The target was the protein with UniProt accession P78833. The site considered here comprised its N-terminal segment, a short helix bearing both acidic and basic side chains, and neighbouring loops and strands.

Target sequence: MSFPASTHVYIAKIIGKKGEGDKILDLLSKVNEHVLKSEPFTKTYYFARDAKNPDYIFGLELYDSKEVLENSHKTSNPFLAFANYLTSTHAPLAEPLQLLNFKVVDGHLDKDNLGPDAKDYVLYTEYTGDSATLKQQLTVNPKADTSLIIHSLDDPSLYAVVTRYSKSGIEPGPAEISGATSVSQQVIYSGVGFLNRP

The binder was an antibody Fv with a heavy chain (HC) and a light chain (LC), starting from: VH: QVQLQQWGAGLLKPSETLSLTCAVYGGSFSDYYWSWIRQPPGKGLEWIGEIYHSGSEDYNPSLKSRVTISVETSKNQFSLKLSSVTAADTAVYYCARERYSYGYLDYWGRGTLVTVSS VL: DIEMTQSPDSLAVSLGERATINCRSSQSVLYSSNNKNWLAWYQQNPGQPPKLLIYWASTRESGVPDRFSGSGSGTDFTLTISSLQAEDVAVYYCQQYYSTPYTFGQGTKVEIK

The two are predicted to dock like this:
Amino acid sequence: MSFPASTHVYIAKIIGKKGEGDKILDLLSKVNEHVLKSEPFTKTYYFARDAKNPDYIFGLELYDSKEVLENSHKTSNPFLAFANYLTSTHAPLAEPLQLLNFKVVDGHLDKDNLGPDAKDYVLYTEYTGDSATLKQQLTVNPKADTSLIIHSLDDPSLYAVVTRYSKSGIEPGPAEISGATSVSQQVIYSGVGFLNRP
Amino acid sequence: QVQLQQWGAGLLKPSETLSLTCAVYGGSFSDYYWSWIRQPPGKGLEWIGEIYHSGSEDYNPSLKSRVTISVETSKNQFSLKLSSVTAADTAVYYCARERYSYGYLDYWGRGTLVTVSS
Amino acid sequence: DIEMTQSPDSLAVSLGERATINCRSSQSVLYSSNNKNWLAWYQQNPGQPPKLLIYWASTRESGVPDRFSGSGSGTDFTLTISSLQAEDVAVYYCQQYYSTPYTFGQGTKVEIK
């Protein structure tokens, strides 16, 4: 699969207070239903839990363009309900919402739309280092169901990799590469949404 | 190996403030919630409250008006203050680690007996 | 608050025989989105802090002997010691961690008959 040059990627880091992860995911599942039905230019809309902290919600969103995000997604009623919950006086977040902007460097998404299973996982890895070196060293994993390499629009030294394994016996490769000065890795599962639009 | 060491005054007069500190060794401080639990002599366990390294806290409603839990992240420490103590606050006080954010307690301190005299 | 009730309050069992401890929650602790029961069991020897035995109702903590097993779902749970050993003489507590405040059962004292 090729990606339009205009493809806009969000990584969302939603760190809920203890016990909030389920409510956050429930609201996001309703957003996902709307996105799937009514927002055809959204290619990925996937939210899932961190393996160590179930109230930390990781999000991956791919839009054909930033205009898709601005003109349809942000104005939808399910999104507004979700956004209003996050900013309510209930104060469900332990830390401020983080929305990170990326562009696609290379990769592929799940063709079969297998969806997350309780035994499946997504590996999200951030690499910081020399931009040219990281671009050269980061490679797509052809054995993964999803292998996506993205580059930050806000921080030229930051790359990230999203990898999904749906089959037993496929182990994540080493997280570290020689060109990185910093590596941060997160194991994620129990998600809602879709990695590739059906 | 994760270890929790706790200390503080063990004998108090009524109306004083209970103050205990717990230091965490041999593991991550930032990946976990940290709890205080108490046990009156010969009785069961009562969860007092918890804190995350960010300062996010939650308390047992039964104690909320008198309790403060705080964190000193640079020292890998968290502390308990319970104001206006009475004889009913006599108990062994434990610090403990919650496994990540799940709420079950996988490592416990040795306990500190706090006695409130009459 | 979710109230946790254990039965019996005390239990005398011969060495090598089965000990069974029951725990009931006032509300379900089964979380439908991950299909897990948010229930733990602890062992407390005299003069010592509690020690985690079981979490997620049935998952044994590392280093806990195979004779300890947990079962049940929703509101009704059981800790079983299949063949009681001398070192198993202790007080046992169940705990819900479904919602704050986290609450414990009143405890069950297990003794050698």

Residues were numbered sequentially along each chain, not by an antibody scheme. Every structure and outcome described here reflected a computational prediction of the interface, and none was measured in a laboratory. Each mutant was built on and compared with the reference, meaning the best design up to that point. The first reference was the starting Fv, which could not be placed reliably on the target.

The first mutant, LC Asn34Arg/Trp38Tyr, left predicted binding unchanged and poor. These substitutions added a positive charge to CDR-L1 and made one of its aromatic rings smaller. The position of the Fv was uncertain both before and after, so no contacts could be assigned to either residue, and the starting design remained the reference.

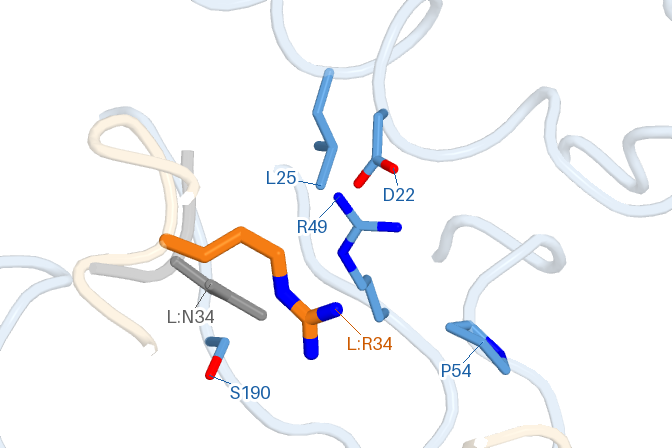
LC Asn34Arg, with the old binder overlaid on the new pose, showing the old side chain in gray, the new one in orange and target Asp22, Leu25, Arg49, Pro54 and Ser190 in blue. Here and below, any dashes link polar atoms that lie close in one sampled model; the text follows the consensus of the predictions, so the two can differ.

HC Glu98Arg/Gly103Phe was as poor by the score as the reference. It reversed a charge at the base of CDR-H3 and replaced a flexible glycine with a bulky ring. Even this considerable change in loop chemistry produced no defined binding mode, and it was not kept.

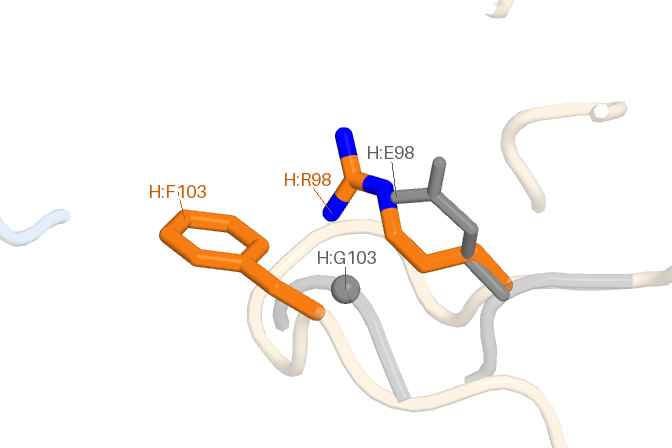
HC Glu98Arg/Gly103Phe, with the old binder overlaid on the new pose and no target residue near enough to be drawn.

Combining HC Asp31Ser/Asp58Asn with LC Trp38Tyr made no difference to predicted binding. Negative charges were removed from CDR-H1 and CDR-H2 while both positions stayed polar, but the Fv still lacked a credible placement. The substitutions were discarded.

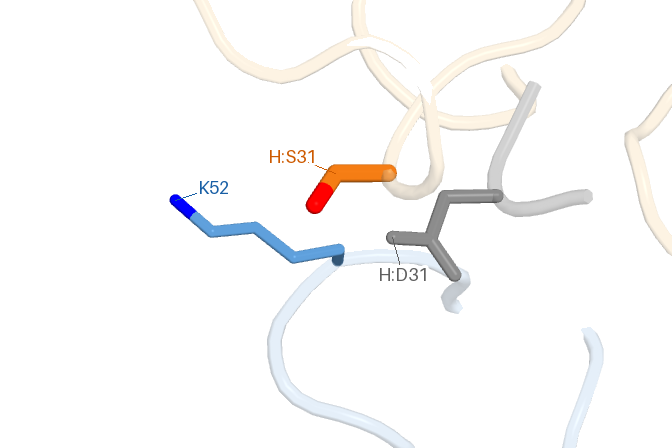
HC Asp31Ser, shown with target Lys52.

With LC Trp38Tyr/Thr100Tyr, predicted binding was again unchanged. Tyrosine is common in antibody interfaces because it can both pack and form hydrogen bonds, yet placing it at these CDR-L1 and CDR-L3 positions did not settle the Fv on the target. The reference stayed as it was.

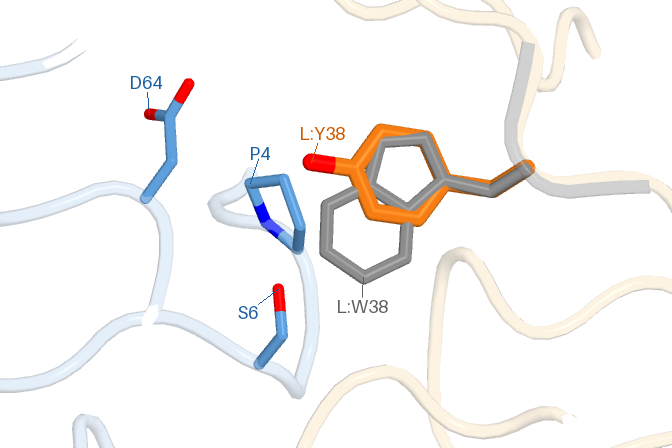
LC Trp38Tyr in an overlay of the old binder on the new pose, with target Pro4, Ser6 and Asp64.

LC Ser99Thr was neither superior nor inferior by the score. This conservative substitution added only a methyl group to CDR-L3, left the complex as uncertain as before, and was dropped.

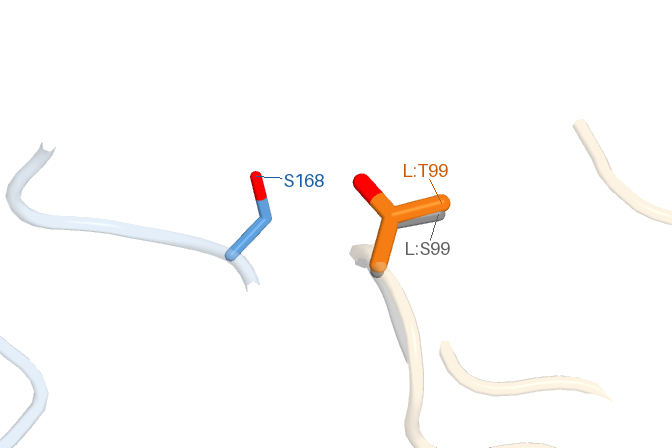
LC Ser99Thr in an overlay of the old binder on the new pose, with target Ser168.

HC Ser56Tyr/Ser101Asp left predicted binding equally poor, but it was carried forward as the new reference. Small serines gave way to an aromatic ring in CDR-H2 and a carboxylate in CDR-H3. Neither new side chain had a dependable partner on the target at this stage, so the adoption of this mutant was not evidence of a gain.

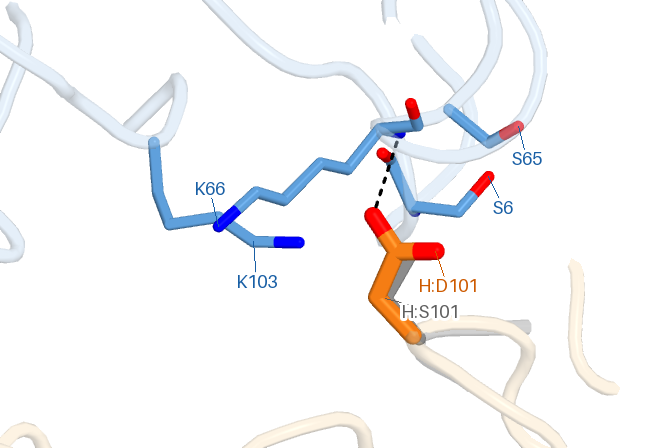
HC Ser101Asp in an overlay of the old binder on the new pose, with target Ser6, Ser65, Lys66 and Lys103.

Adding HC Ser54Tyr to that reference left predicted binding unchanged. A further aromatic side chain in CDR-H2 did not resolve where the Fv sat, and serine was retained.

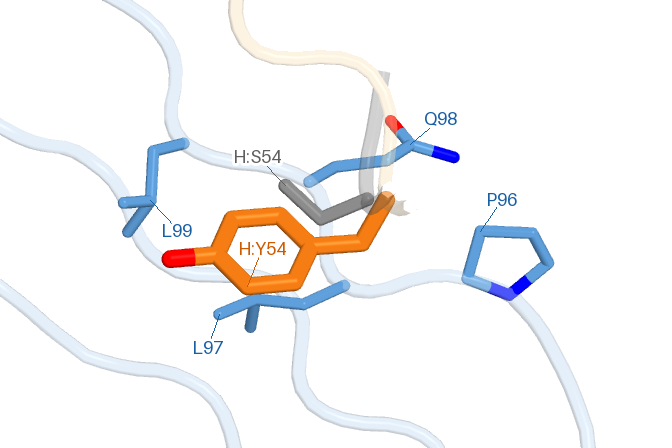
HC Ser54Tyr in an overlay of the old binder on the new pose, with target Pro96, Leu97, Gln98 and Leu99.

HC Tyr102Trp together with LC Trp38Tyr greatly improved predicted binding, and this mutant became the reference. Where the previous side chains had no assignable contacts, there was now a well-defined interface. HC Trp102, in CDR-H3, lay against target Ser6, Asp64, Ser65 and Val68 and formed a hydrogen bond to target Glu67. LC Tyr38, in CDR-L1, rested on target Pro4.

The indole plausibly suited this spot because it offered a broad packing surface and an NH donor beside an acidic residue, while aromatic rings such as tyrosine generally stack well on proline. LC Trp38Tyr had not helped in earlier mutants, which suggested a role for the tryptophan. Those mutants carried other substitutions and lacked HC Tyr56 and Asp101, however, so the gain could not be assigned to either substitution alone.

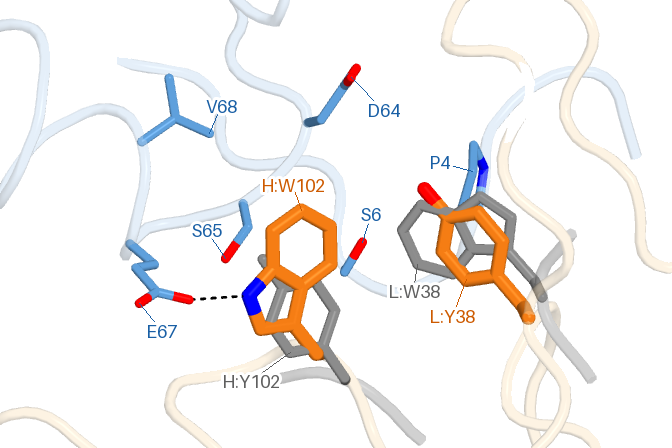
HC Tyr102Trp and LC Trp38Tyr, shown with target Pro4, Ser6, Asp64, Ser65, Glu67 and Val68.

For HC His53Asp/Lys64Gln with LC Ser32Lys, predicted binding was essentially unchanged. These positions, in CDR-H2, the HC framework and CDR-L1 respectively, made no consistent contact with the target before or after substitution. Elsewhere, HC Asp31 came to lie against target Lys66 but also approached the like charge of target Glu70, and the two effects may have offset each other. The mutant was not adopted.

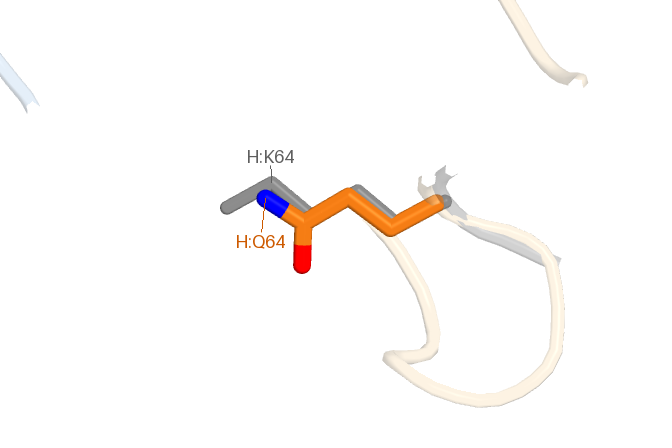
HC Lys64Gln, with no target residue near enough to be drawn.

LC Gln27Ser was about level with the reference by the score and was not kept. Neither glutamine nor serine engaged the target steadily from this CDR-L1 position. The packing of LC Asn34 against target Asp64 was lost without evident cost, suggesting that it contributed little.

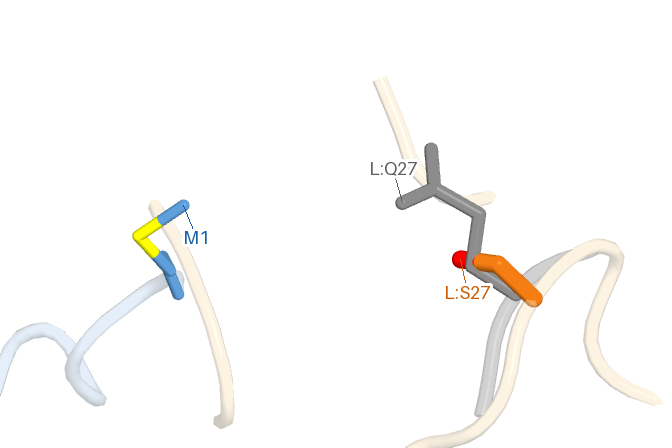
LC Gln27Ser, shown with target Met1.

LC Tyr102Trp left predicted binding about the same. In CDR-L3, both the old and the new ring touched target Ala5, so the larger indole found no additional partner. LC Asn34 again lost its packing against target Asp64. Tyrosine appeared sufficient to cover the small alanine and stayed in the reference.

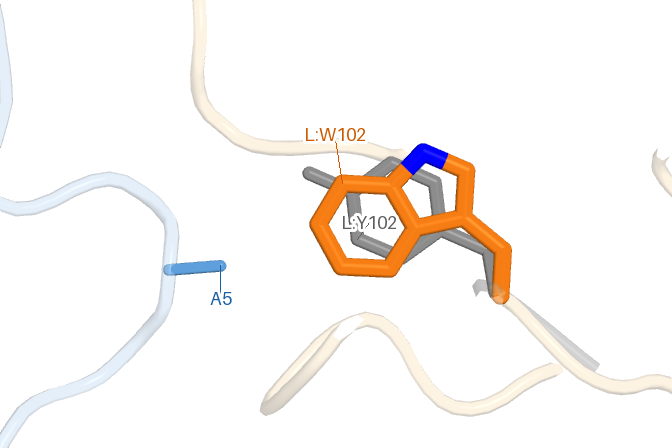
LC Tyr102Trp, shown with target Ala5.

HC Tyr33Phe proved slightly superior by the score and became the reference. This CDR-H1 residue lay against target Lys103 with or without its hydroxyl, which suggested that the ring was the useful part, perhaps meeting the aliphatic stretch of the lysine. The contacts did not explain the small gain.

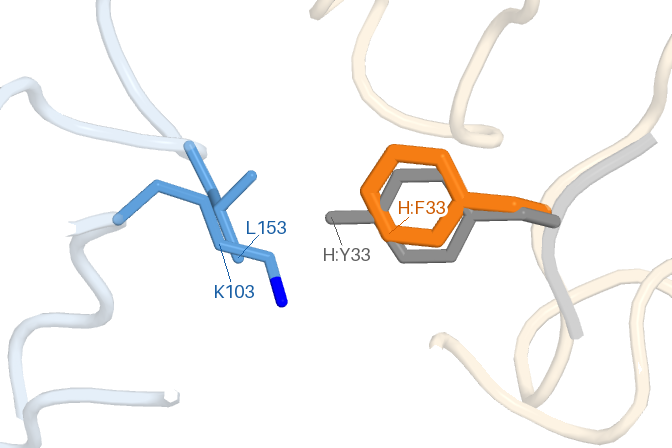
HC Tyr33Phe, shown with target Lys103 and Leu153.

After LC Ser32Thr, predicted binding was practically unchanged. The CDR-L1 serine had only grazed target Met1, and threonine made no lasting contact. So marginal an interaction was probably dispensable, and the substitution was not carried forward.

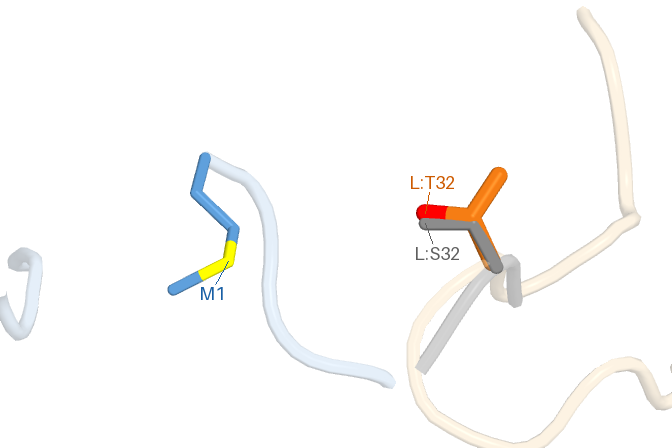
LC Ser32Thr, shown with target Met1.

HC Tyr56Asp/Trp102Asn with LC Tyr38Gln sharply reduced predicted binding and was rejected. In the reference, HC Tyr56 had covered target Lys103, His151 and Leu153, and LC Tyr38 had met target Pro4. HC Trp102 had contacted target Ser6, Asp64, Ser65 and Val68 while hydrogen-bonding to Glu67. With smaller polar side chains at all three positions, the Fv no longer had a reliable placement. Loss of aromatic packing was the likely cause, and an aspartate that might have paired with target Lys103 did not rescue the mutant. The share of each substitution in the loss could not be separated.

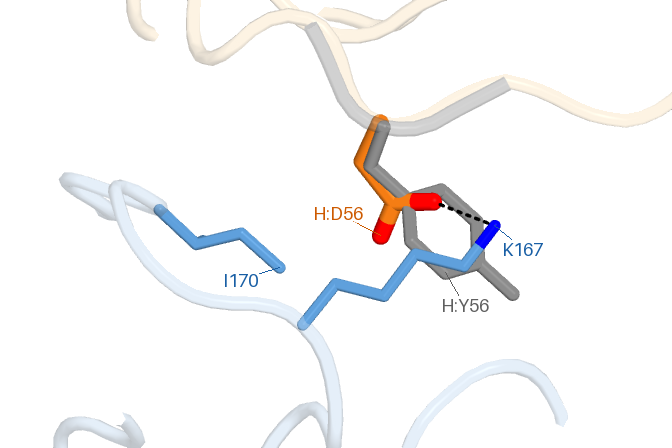
HC Tyr56Asp in an overlay of the old binder on the new pose, with target Lys167 and Ile170.

The best design overall carried HC Tyr33Phe/Ser56Tyr/Ser101Asp/Tyr102Trp and LC Trp38Tyr. Its predicted binding was greatly improved over the start, and its interface was modelled with confidence.

Final sequence: VH: QVQLQQWGAGLLKPSETLSLTCAVYGGSFSDYFWSWIRQPPGKGLEWIGEIYHSGYEDYNPSLKSRVTISVETSKNQFSLKLSSVTAADTAVYYCARERYDWGYLDYWGRGTLVTVSS VL: DIEMTQSPDSLAVSLGERATINCRSSQSVLYSSNNKNYLAWYQQNPGQPPKLLIYWASTRESGVPDRFSGSGSGTDFTLTISSLQAEDVAVYYCQQYYSTPYTFGQGTKVEIK

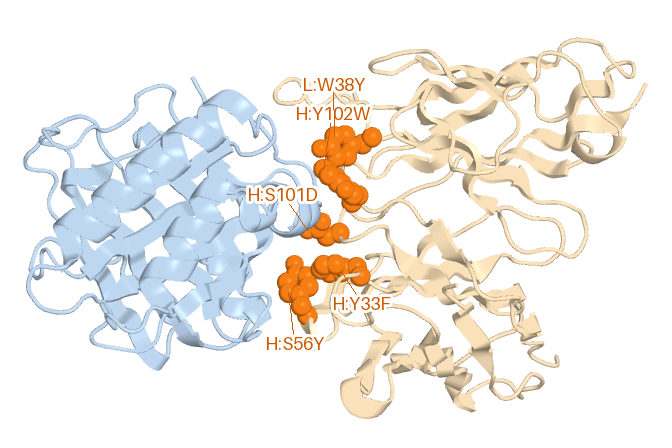
The whole final complex, with the target in pale blue, the binder in pale orange and the side chains that differ from the start as orange spheres.

Taken together, the predictions favored aromatic packing around a CDR-H3 whose charges complemented the target. That loop used tryptophan at HC 102 against the start of the target helix and aspartate at HC 101, which formed a salt bridge with target Lys103 and hydrogen bonds to target Ser65 and the Lys66 backbone. HC Arg99 paired with target Glu67, while HC Tyr100 lay on the same glutamate and hydrogen-bonded to target Asn71. On one flank, the rings of HC Phe33, Tyr52 and Tyr56 between them covered target Lys66, Lys103, His151 and Leu153, and the hydroxyl of HC Ser54 reached the target Leu153 backbone. HC Tyr56 and Asp101 had brought no gain when introduced, and their contacts became credible only after later substitutions.

On the other flank, the favored design held the target's N-terminal segment with tyrosines at LC 31, 38, 98 and 102, with LC Tyr98 hydrogen-bonding to the backbone of target Ser2 and Ala5. LC Asn34 and Lys36 lay against target Phe41, and the asparagine also hydrogen-bonded to target Asp64. The predictions gave no reason to enlarge LC Tyr102 or to vary peripheral positions such as LC 27 and 32. They slightly preferred phenylalanine to tyrosine at HC 33, and they strongly disfavored replacing the rings at HC 56, HC 102 and LC 38 together with smaller polar side chains.